The target is a cupin domain-containing protein from Rhodobacterales.

Target sequence: MSFIKFVDQNPDAVEKNIQDDILEGNPKQFSWMMYDGHQQAIRSGIWDSTAGKFTAVMDGIVEFCHILQGSATIKTSDGNSYDVAAGDAFVMNAGLETEWTVDNYIKKHFVIVSVDNLPPHDGK

Starting nanobody, numbered sequentially along the chain: ELQLVESGGGLVQAGGSLTVSCAASGFSFSLYSMHWSRQAPGKERELVATIYKSGSTIYADTVKGRFTISRDNAKNTLYLQMNSLKPEDTAMYYCARKRSNYDAPPYWGQGTQVTVSG

Computed backbone of the complex, before any changes:
Amino acid sequence: MSFIKFVDQNPDAVEKNIQDDILEGNPKQFSWMMYDGHQQAIRSGIWDSTAGKFTAVMDGIVEFCHILQGSATIKTSDGNSYDVAAGDAFVMNAGLETEWTVDNYIKKHFVIVSVDNLPPHDGK
Amino acid sequence: ELQLVESGGGLVQAGGSLTVSCAASGFSFSLYSMHWSRQAPGKERELVATIYKSGSTIYADTVKGRFTISRDNAKNTLYLQMNSLKPEDTAMYYCARKRSNYDAPPYWGQGTQVTVSG
Repeated sequence: MSFIKFVDQNPDAVEKNIQDDILEGNPKQFSWMMYDGHQQAIRSGIWDSTAGKFTAVMDGIVEFCHILQGSATIKTSDGNSYDVAAGDAFVMNAGLETEWTVDNYIKKHFVIVSVDNLPPHDGK
Repeated sequence: ELQLVESGGGLVQAGGSLTVSCAASGFSFSLYSMHWSRQAPGKERELVATIYKSGSTIYADTVKGRFTISRDNAKNTLYLQMNSLKPEDTAMYYCARKRSNYDAPPYWGQGTQVTVSG
């Protein structure tokens, strides 16, 4: 299959196991995996979260996000803070260490690329 | 193979101190963020503290100011110094390599029991 429209997909929602990531509240998070290819090196879909505060680390992945609904504040471990809301798009590069605060709700498109198995920089 | 082995748990009186440690092997320890979680009987597992590969730390509100997470990358060892212990800190303590929440479940060791009396 070479062209994949999300609206034509009907994956089951998967509740994310985030018990070890929660800092405040009781956020509930789901993902809908619309594409999973190249032996899981490239995955794309929809994710959402209810209100709460939680950590997320880009461990061996680069993630593109496009916010569909709602908002969050994302703090990075270097002390910077970023507000994101519906219509915003951004990339979280590999190794980024984040803390999310969601006051009400957020939903996003995502694409993740696993980079742990890429050749070394000089190996092409 | 990836292994995480917690140690140093035990019985301690309220107000006391204890250090638990986690020996890591089978991966490049310094390249990963690490965390401690805990689970008390009848409760859900909860995050205690995270130390990022950058060295930055974050703590759950319930332990902030009392607990200190640290790492020794030369020894592949994660530590949790627990001060001013309360009976509510009684739990099995687990160390883990922090993973993206899109990946397989976090790696946990076998845990070390901390029991705070009084």

All structures and effects on binding here are computed, not measured, and may be mistaken.

What does N101P do in the binder's CDR3, where Asn101 rests against the target's Lys16, bonds to it through the backbone, and hydrogen-bonds to target Gln29?

Prediction: Computed binding is essentially unchanged, and the starting design remains the running best. Pro101 keeps the backbone bond and trades its other contacts for one with target Met58, suggesting that the asparagine side chain is dispensable.

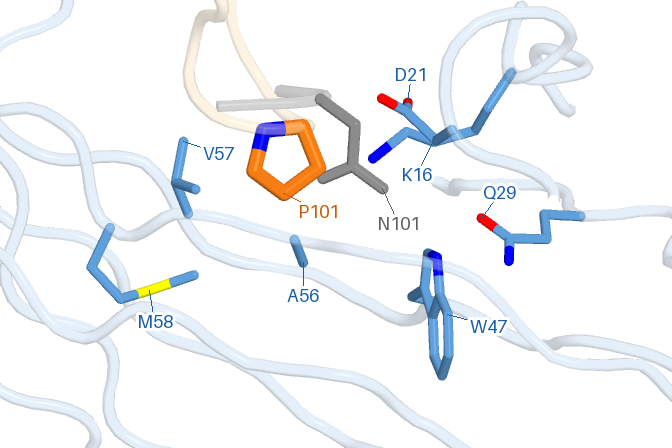
N101P near target Lys16, Gln29 and Met58, with the old side chain gray, the new one orange and target residues blue. Each close-up shows one of several predicted models, with close polar atoms joined by dashes; the discussion ignores those that don't recur across predictions.

In CDR2, Ile58 lies against the target's Leu23, Thr55 and Glu99. What happens when I58V trims it by one carbon?

Prediction: The change is expected to enhance affinity, and this mutant becomes the running best. Val58 touches only Leu23, so the contacts offer no clear reason for the gain.

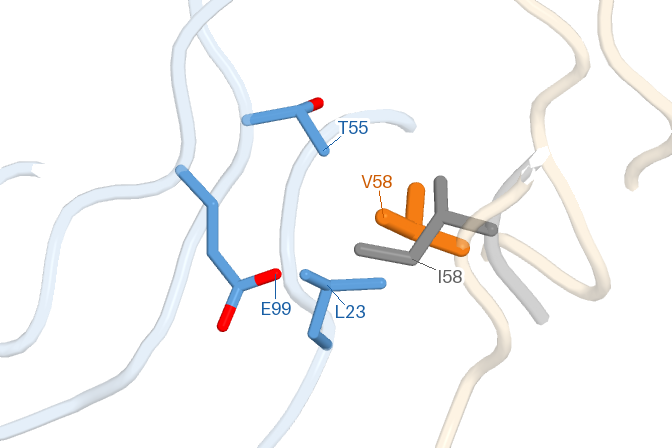
I58V beside target Leu23, Thr55 and Glu99.

Arg99 in CDR3 only grazes the target's Val57 and Asp59. How does R99S fare?

Prediction: There is a large predicted loss, and arginine stays. Ser99 just brushes Val57. Such faint contacts do not explain the size of the effect, though a positive charge may matter near this acidic surface even without a close partner.

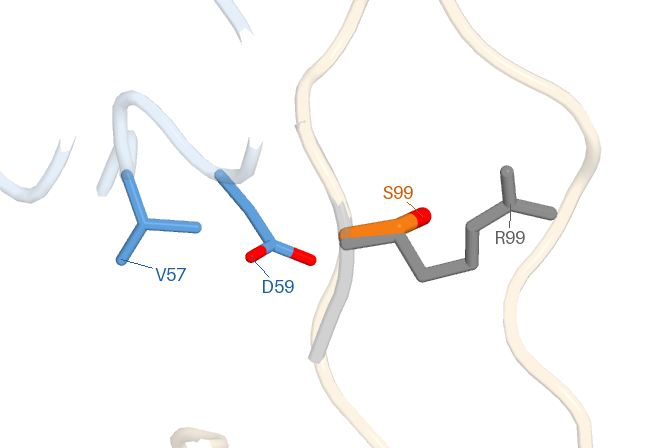
R99S beside target Val57 and Asp59.

The binder's Tyr52, in CDR2, sits against target Val57, Ser77 and Glu97 and hydrogen-bonds to the backbone of Thr98. What follows from Y52V?

Prediction: The mutant is strongly disfavored by the calculation and is dropped. It cannot be placed reliably on the target. Valine is probably too short to cover the surface that the ring spans.

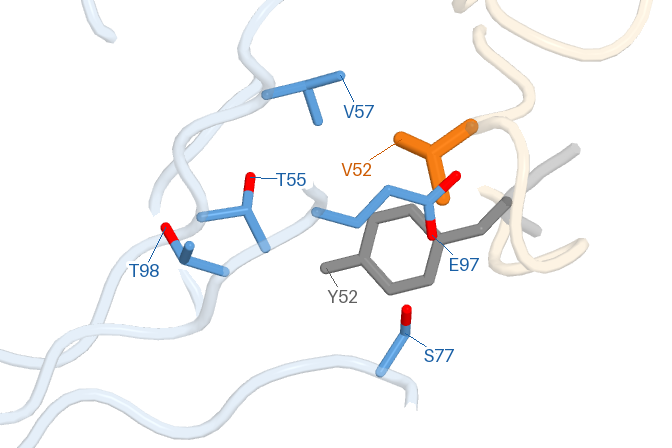
Y52V among target Val57, Ser77, Glu97 and Thr98.

Asp103 in CDR3 forms a salt bridge with the target's Arg43 but also sits near the like charge of target Asp59. What if D103Q makes it neutral?

Prediction: Modelled affinity stays about level, so aspartate is retained. Gln103 touches Asp59 and bonds to its backbone, while the binder's Tyr32 and Tyr102 lose contacts. Relief from repulsion may offset these losses and the missing salt bridge.

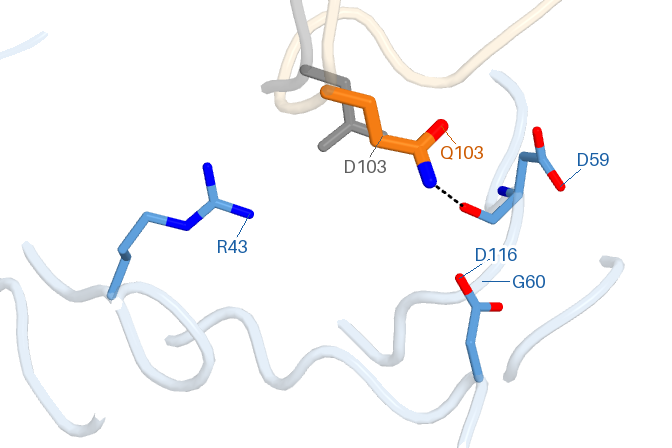
D103Q near target Arg43 and Asp59.

How does the binder respond to S54H, which replaces a CDR2 serine that hydrogen-bonds to the target's Glu97?

Prediction: This change is predicted to impair binding and is set aside. His54 hardly reaches Glu97, although the binder's Arg97 gains a salt bridge to target Asp59. The ring may be too bulky for this spot in the loop.

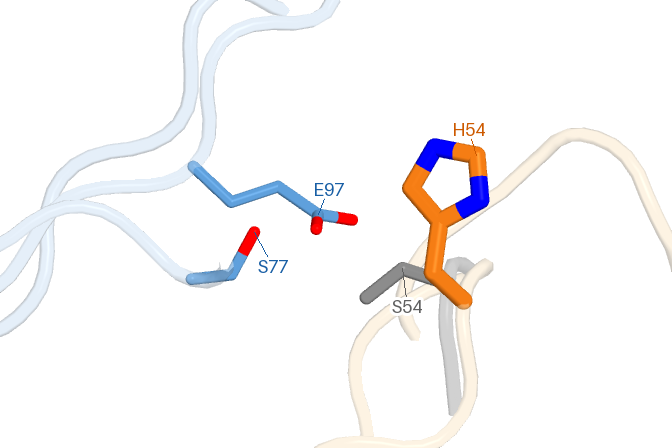
S54H beside target Ser77 and Glu97.

And what if the same Ser54, with its bond to target Glu97, gains a methyl group through S54T?

Prediction: The calculation favors it, and Thr54 joins Val58 in the running best. Threonine gives up the bond and leans on target Ser77. The binder's Lys53 now bonds to the backbone of target Gly95 and lies against Glu97, so a compact residue may help seat the loop. The binder's Arg97 again pairs with target Asp59, but since it also does so with histidine, that alone is unlikely to explain the gain.

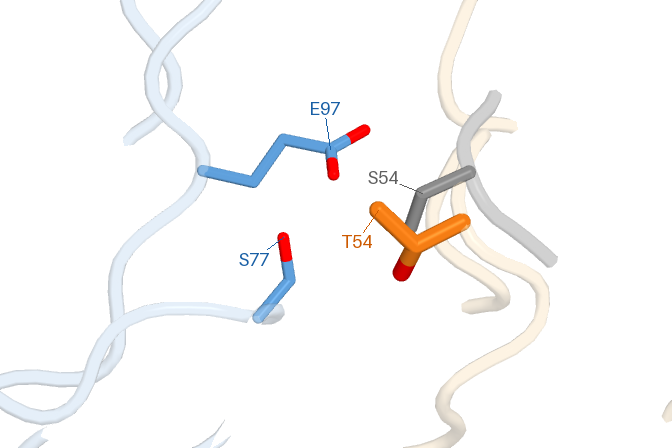
S54T beside target Ser77 and Glu97.

The binder's Lys53 now touches target Gly95 and Glu97, hydrogen-bonding to the backbone of the first and through its own backbone to the second. What is the effect of K53S?

Prediction: Predicted binding is sharply reduced, and lysine is kept. No dependable bound structure emerges. Serine probably lacks the reach to contact Gly95, and it brings no charge to complement Glu97.

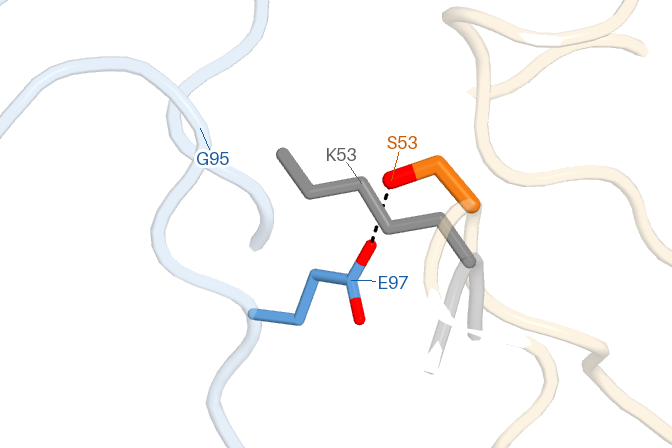
K53S next to target Gly95 and Glu97.

In CDR1, Tyr32 rests on the target's Asp59. What does Y32H make of that contact?

Prediction: Little difference in affinity is expected, and the running best stands. His32 hydrogen-bonds to Asp59, apparently an even exchange for the tyrosine's packing.

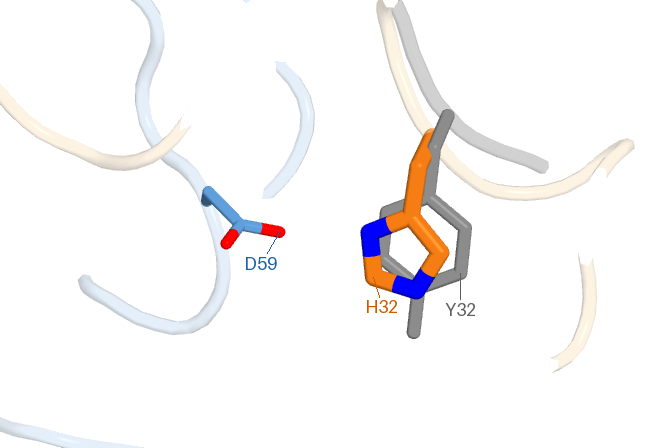
Y32H next to target Asp59.

Lys98 in CDR3 makes a salt bridge with the target's Asp21, hydrogen-bonds to its Thr55 and the backbone of its Asp20, and lies along its Val57. Where does K98I leave the design?

Prediction: The change is expected to reduce affinity greatly and is rejected. The mutant's position on the target is uncertain. Isoleucine could supply a nonpolar contact, but it cannot replace the polar interactions of the lysine's charged tip, which is the likely cause.

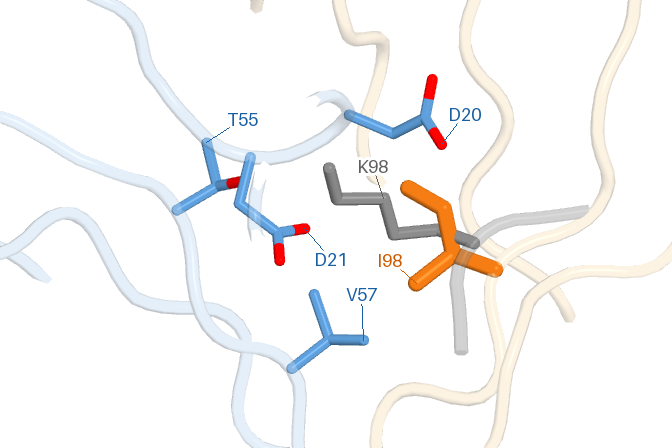
K98I laid onto the earlier design's pose, with target Asp20, Asp21, Thr55 and Val57.

What does K53L do at the binder's Lys53, the partner of target Gly95 and Glu97?

Prediction: A large predicted loss keeps lysine in place, and the complex cannot be modelled with confidence. Since neither small, polar serine nor larger, nonpolar leucine substitutes, the position seems to need lysine's length, its charge or both.

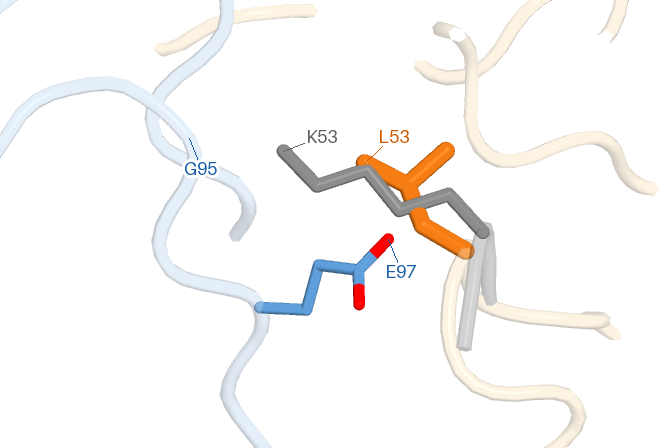
K53L laid onto the earlier design's pose, with target Gly95 and Glu97.

Ser56 in CDR2 hydrogen-bonds to the backbone of the target's Ser77. How does S56F compare?

Prediction: It is disfavored by the calculation, so serine remains. Phe56 lies against Ser77 but has no hydroxyl, and that contact probably fails to repay the lost hydrogen bond.

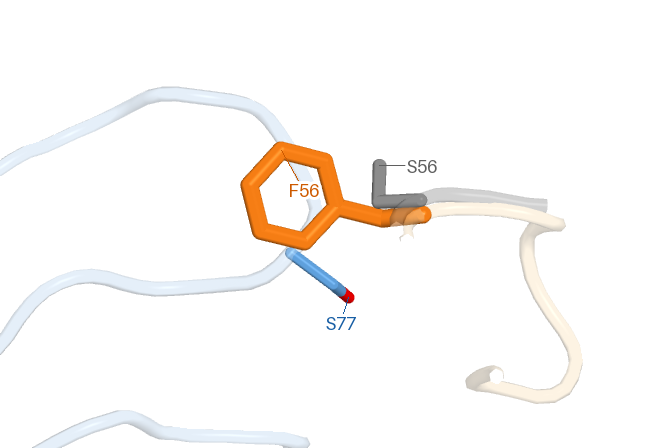
S56F beside target Ser77.

The binder's Tyr52 still rests on target Ser77 and Glu97 and bonds to the backbone of target Thr98. What happens when Y52K puts a positive charge there?

Prediction: The change is predicted to impair binding severely and is discarded. The mutant has no reliable placement on the target. Lysine might in principle pair with Glu97, but a thin, flexible chain probably cannot stand in for the flat face of a ring.

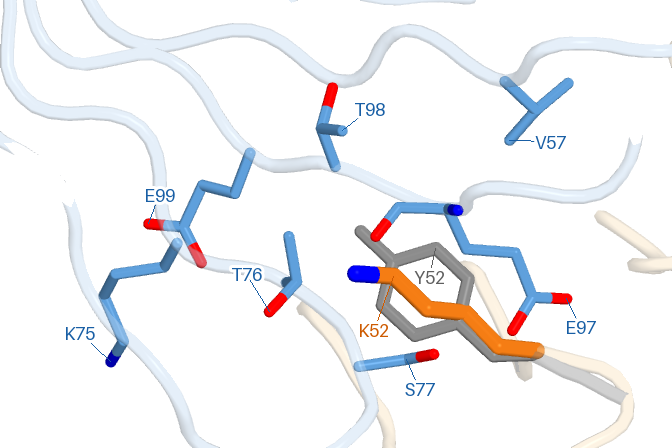
Y52K laid onto the earlier design's pose, with target Ser77, Glu97 and Thr98.

In the running best, Asn101 bonds through its backbone to target Lys16, hydrogen-bonds to the backbone of target Thr55 and touches the neighboring Ala56. What comes of lengthening it with N101Q?

Prediction: Predicted binding is about the same, and the change is not carried forward. Gln101 retains only the bond to Lys16. As with proline, the main chain appears to matter more than the side chain.

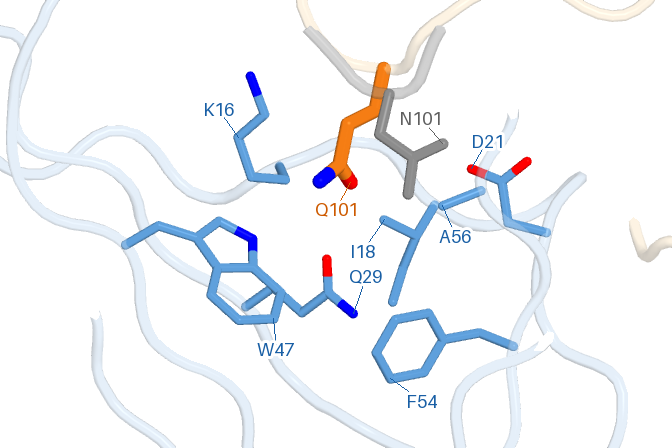
N101Q near target Lys16, Gln29 and Ala56.

How does Y52W fare in place of the binder's Tyr52, which touches target Ser77 and Glu97 and hydrogen-bonds to the backbone of target Thr98?

Prediction: Predicted binding is improved, and Trp52 enters the running best. Tryptophan loses the hydrogen bond but spreads across target Thr55, Ser77, Glu97 and Thr98. Its broader ring system probably gains more in packing than the hydroxyl provided.

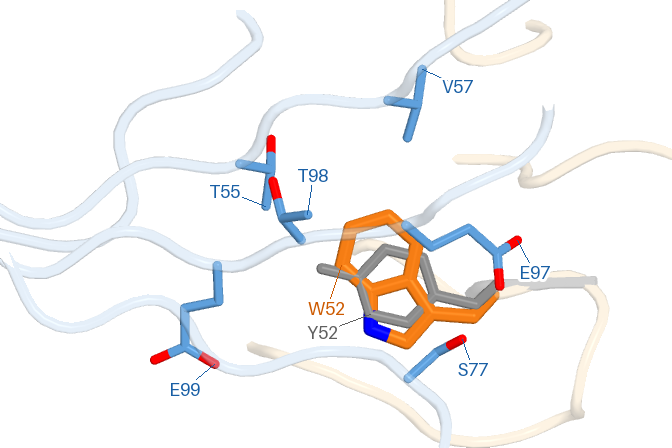
Y52W among target Thr55, Ser77, Glu97 and Thr98.

With Trp52 in place, the binder's Thr54 makes only glancing contact with target Ser77 and Glu97. What does T54P bring?

Prediction: The calculation shows no clear preference, so threonine stays. Pro54 settles against Ser77, and the binder's framework residue Glu44 picks up a hydrogen bond to target Gln19. Taken with the earlier changes here, this suggests that compact shape counts for more than a hydroxyl.

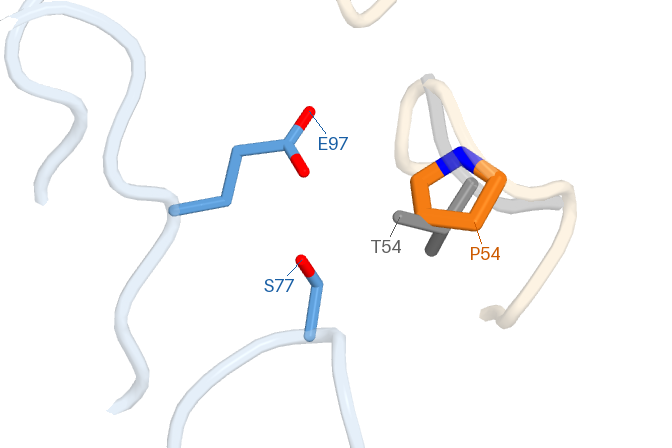
T54P beside target Ser77 and Glu97.

The binder's Trp52 covers target Thr55, Ser77, Glu97 and Thr98. What is the result of W52R?

Prediction: Expected affinity falls steeply, and tryptophan is retained. How this mutant would sit on the target is unclear. Arginine is large and has a flat tip, yet it fares as poorly as valine and lysine did, which points to a need for an aromatic ring.

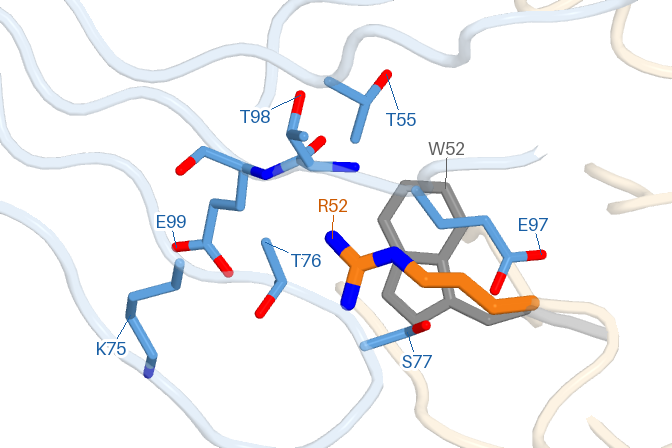
W52R laid onto the earlier design's pose, with target Thr55, Ser77, Glu97 and Thr98.

Val58 in CDR2 contacts only the target's Leu23. What if V58L adds a carbon?

Prediction: There is neither a clear predicted gain nor a loss, and valine remains. Leu58 keeps the contact with Leu23 and also reaches target Glu99. Leucine is the same size as the less favored isoleucine, so shape may matter here more than bulk.

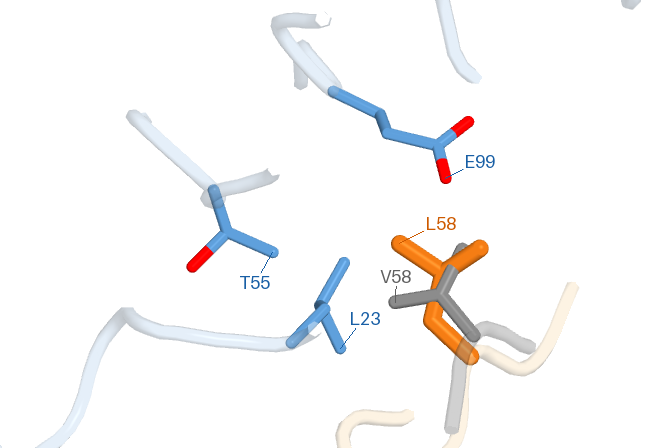
V58L beside target Leu23, Thr55 and Glu99.

The best design overall carries Y52W, S54T and I58V. Its predicted binding is far better than that of the starting nanobody, and its interface is modelled with confidence.

Final sequence: ELQLVESGGGLVQAGGSLTVSCAASGFSFSLYSMHWSRQAPGKERELVATIWKTGSTVYADTVKGRFTISRDNAKNTLYLQMNSLKPEDTAMYYCARKRSNYDAPPYWGQGTQVTVSG

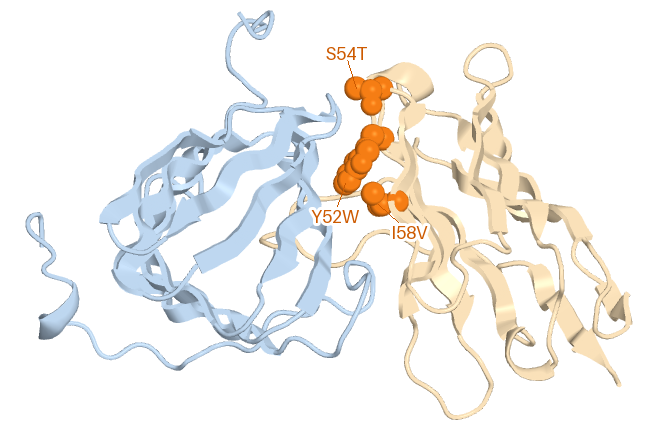
The whole final complex, with the target pale blue, the binder pale orange and the side chains changed by Y52W, S54T and I58V as orange spheres.

Against this target, the predictions favor a broad aromatic ring at binder position 52, tryptophan over tyrosine, lying across target Thr55, Ser77, Glu97 and Thr98. They also favor long, positive side chains facing the acidic surface: Lys53 by target Gly95 and Glu97, Lys98 by target Asp20 and Asp21, and Arg99, whose role the contacts leave unexplained. Elsewhere in CDR2 they prefer compact threonine or proline at 54, a hydrogen-bonding serine at 56, and valine or leucine at 58 against target Leu23.

In the final model, the binder's Tyr102 also lies against target Ile61, Glu63, Phe110 and Ile112, and framework residues including Arg45 and Leu47 hold the target loop around Asp20, though none of these binder positions is tested by a mutant. Binder positions 32, 101 and 103 tolerate the changes tried. What the predictions disfavor is removing the ring at 52, even for a positive charge, replacing the basic residues at 53, 98 or 99 with neutral ones, and putting bulky rings at 54 or 56.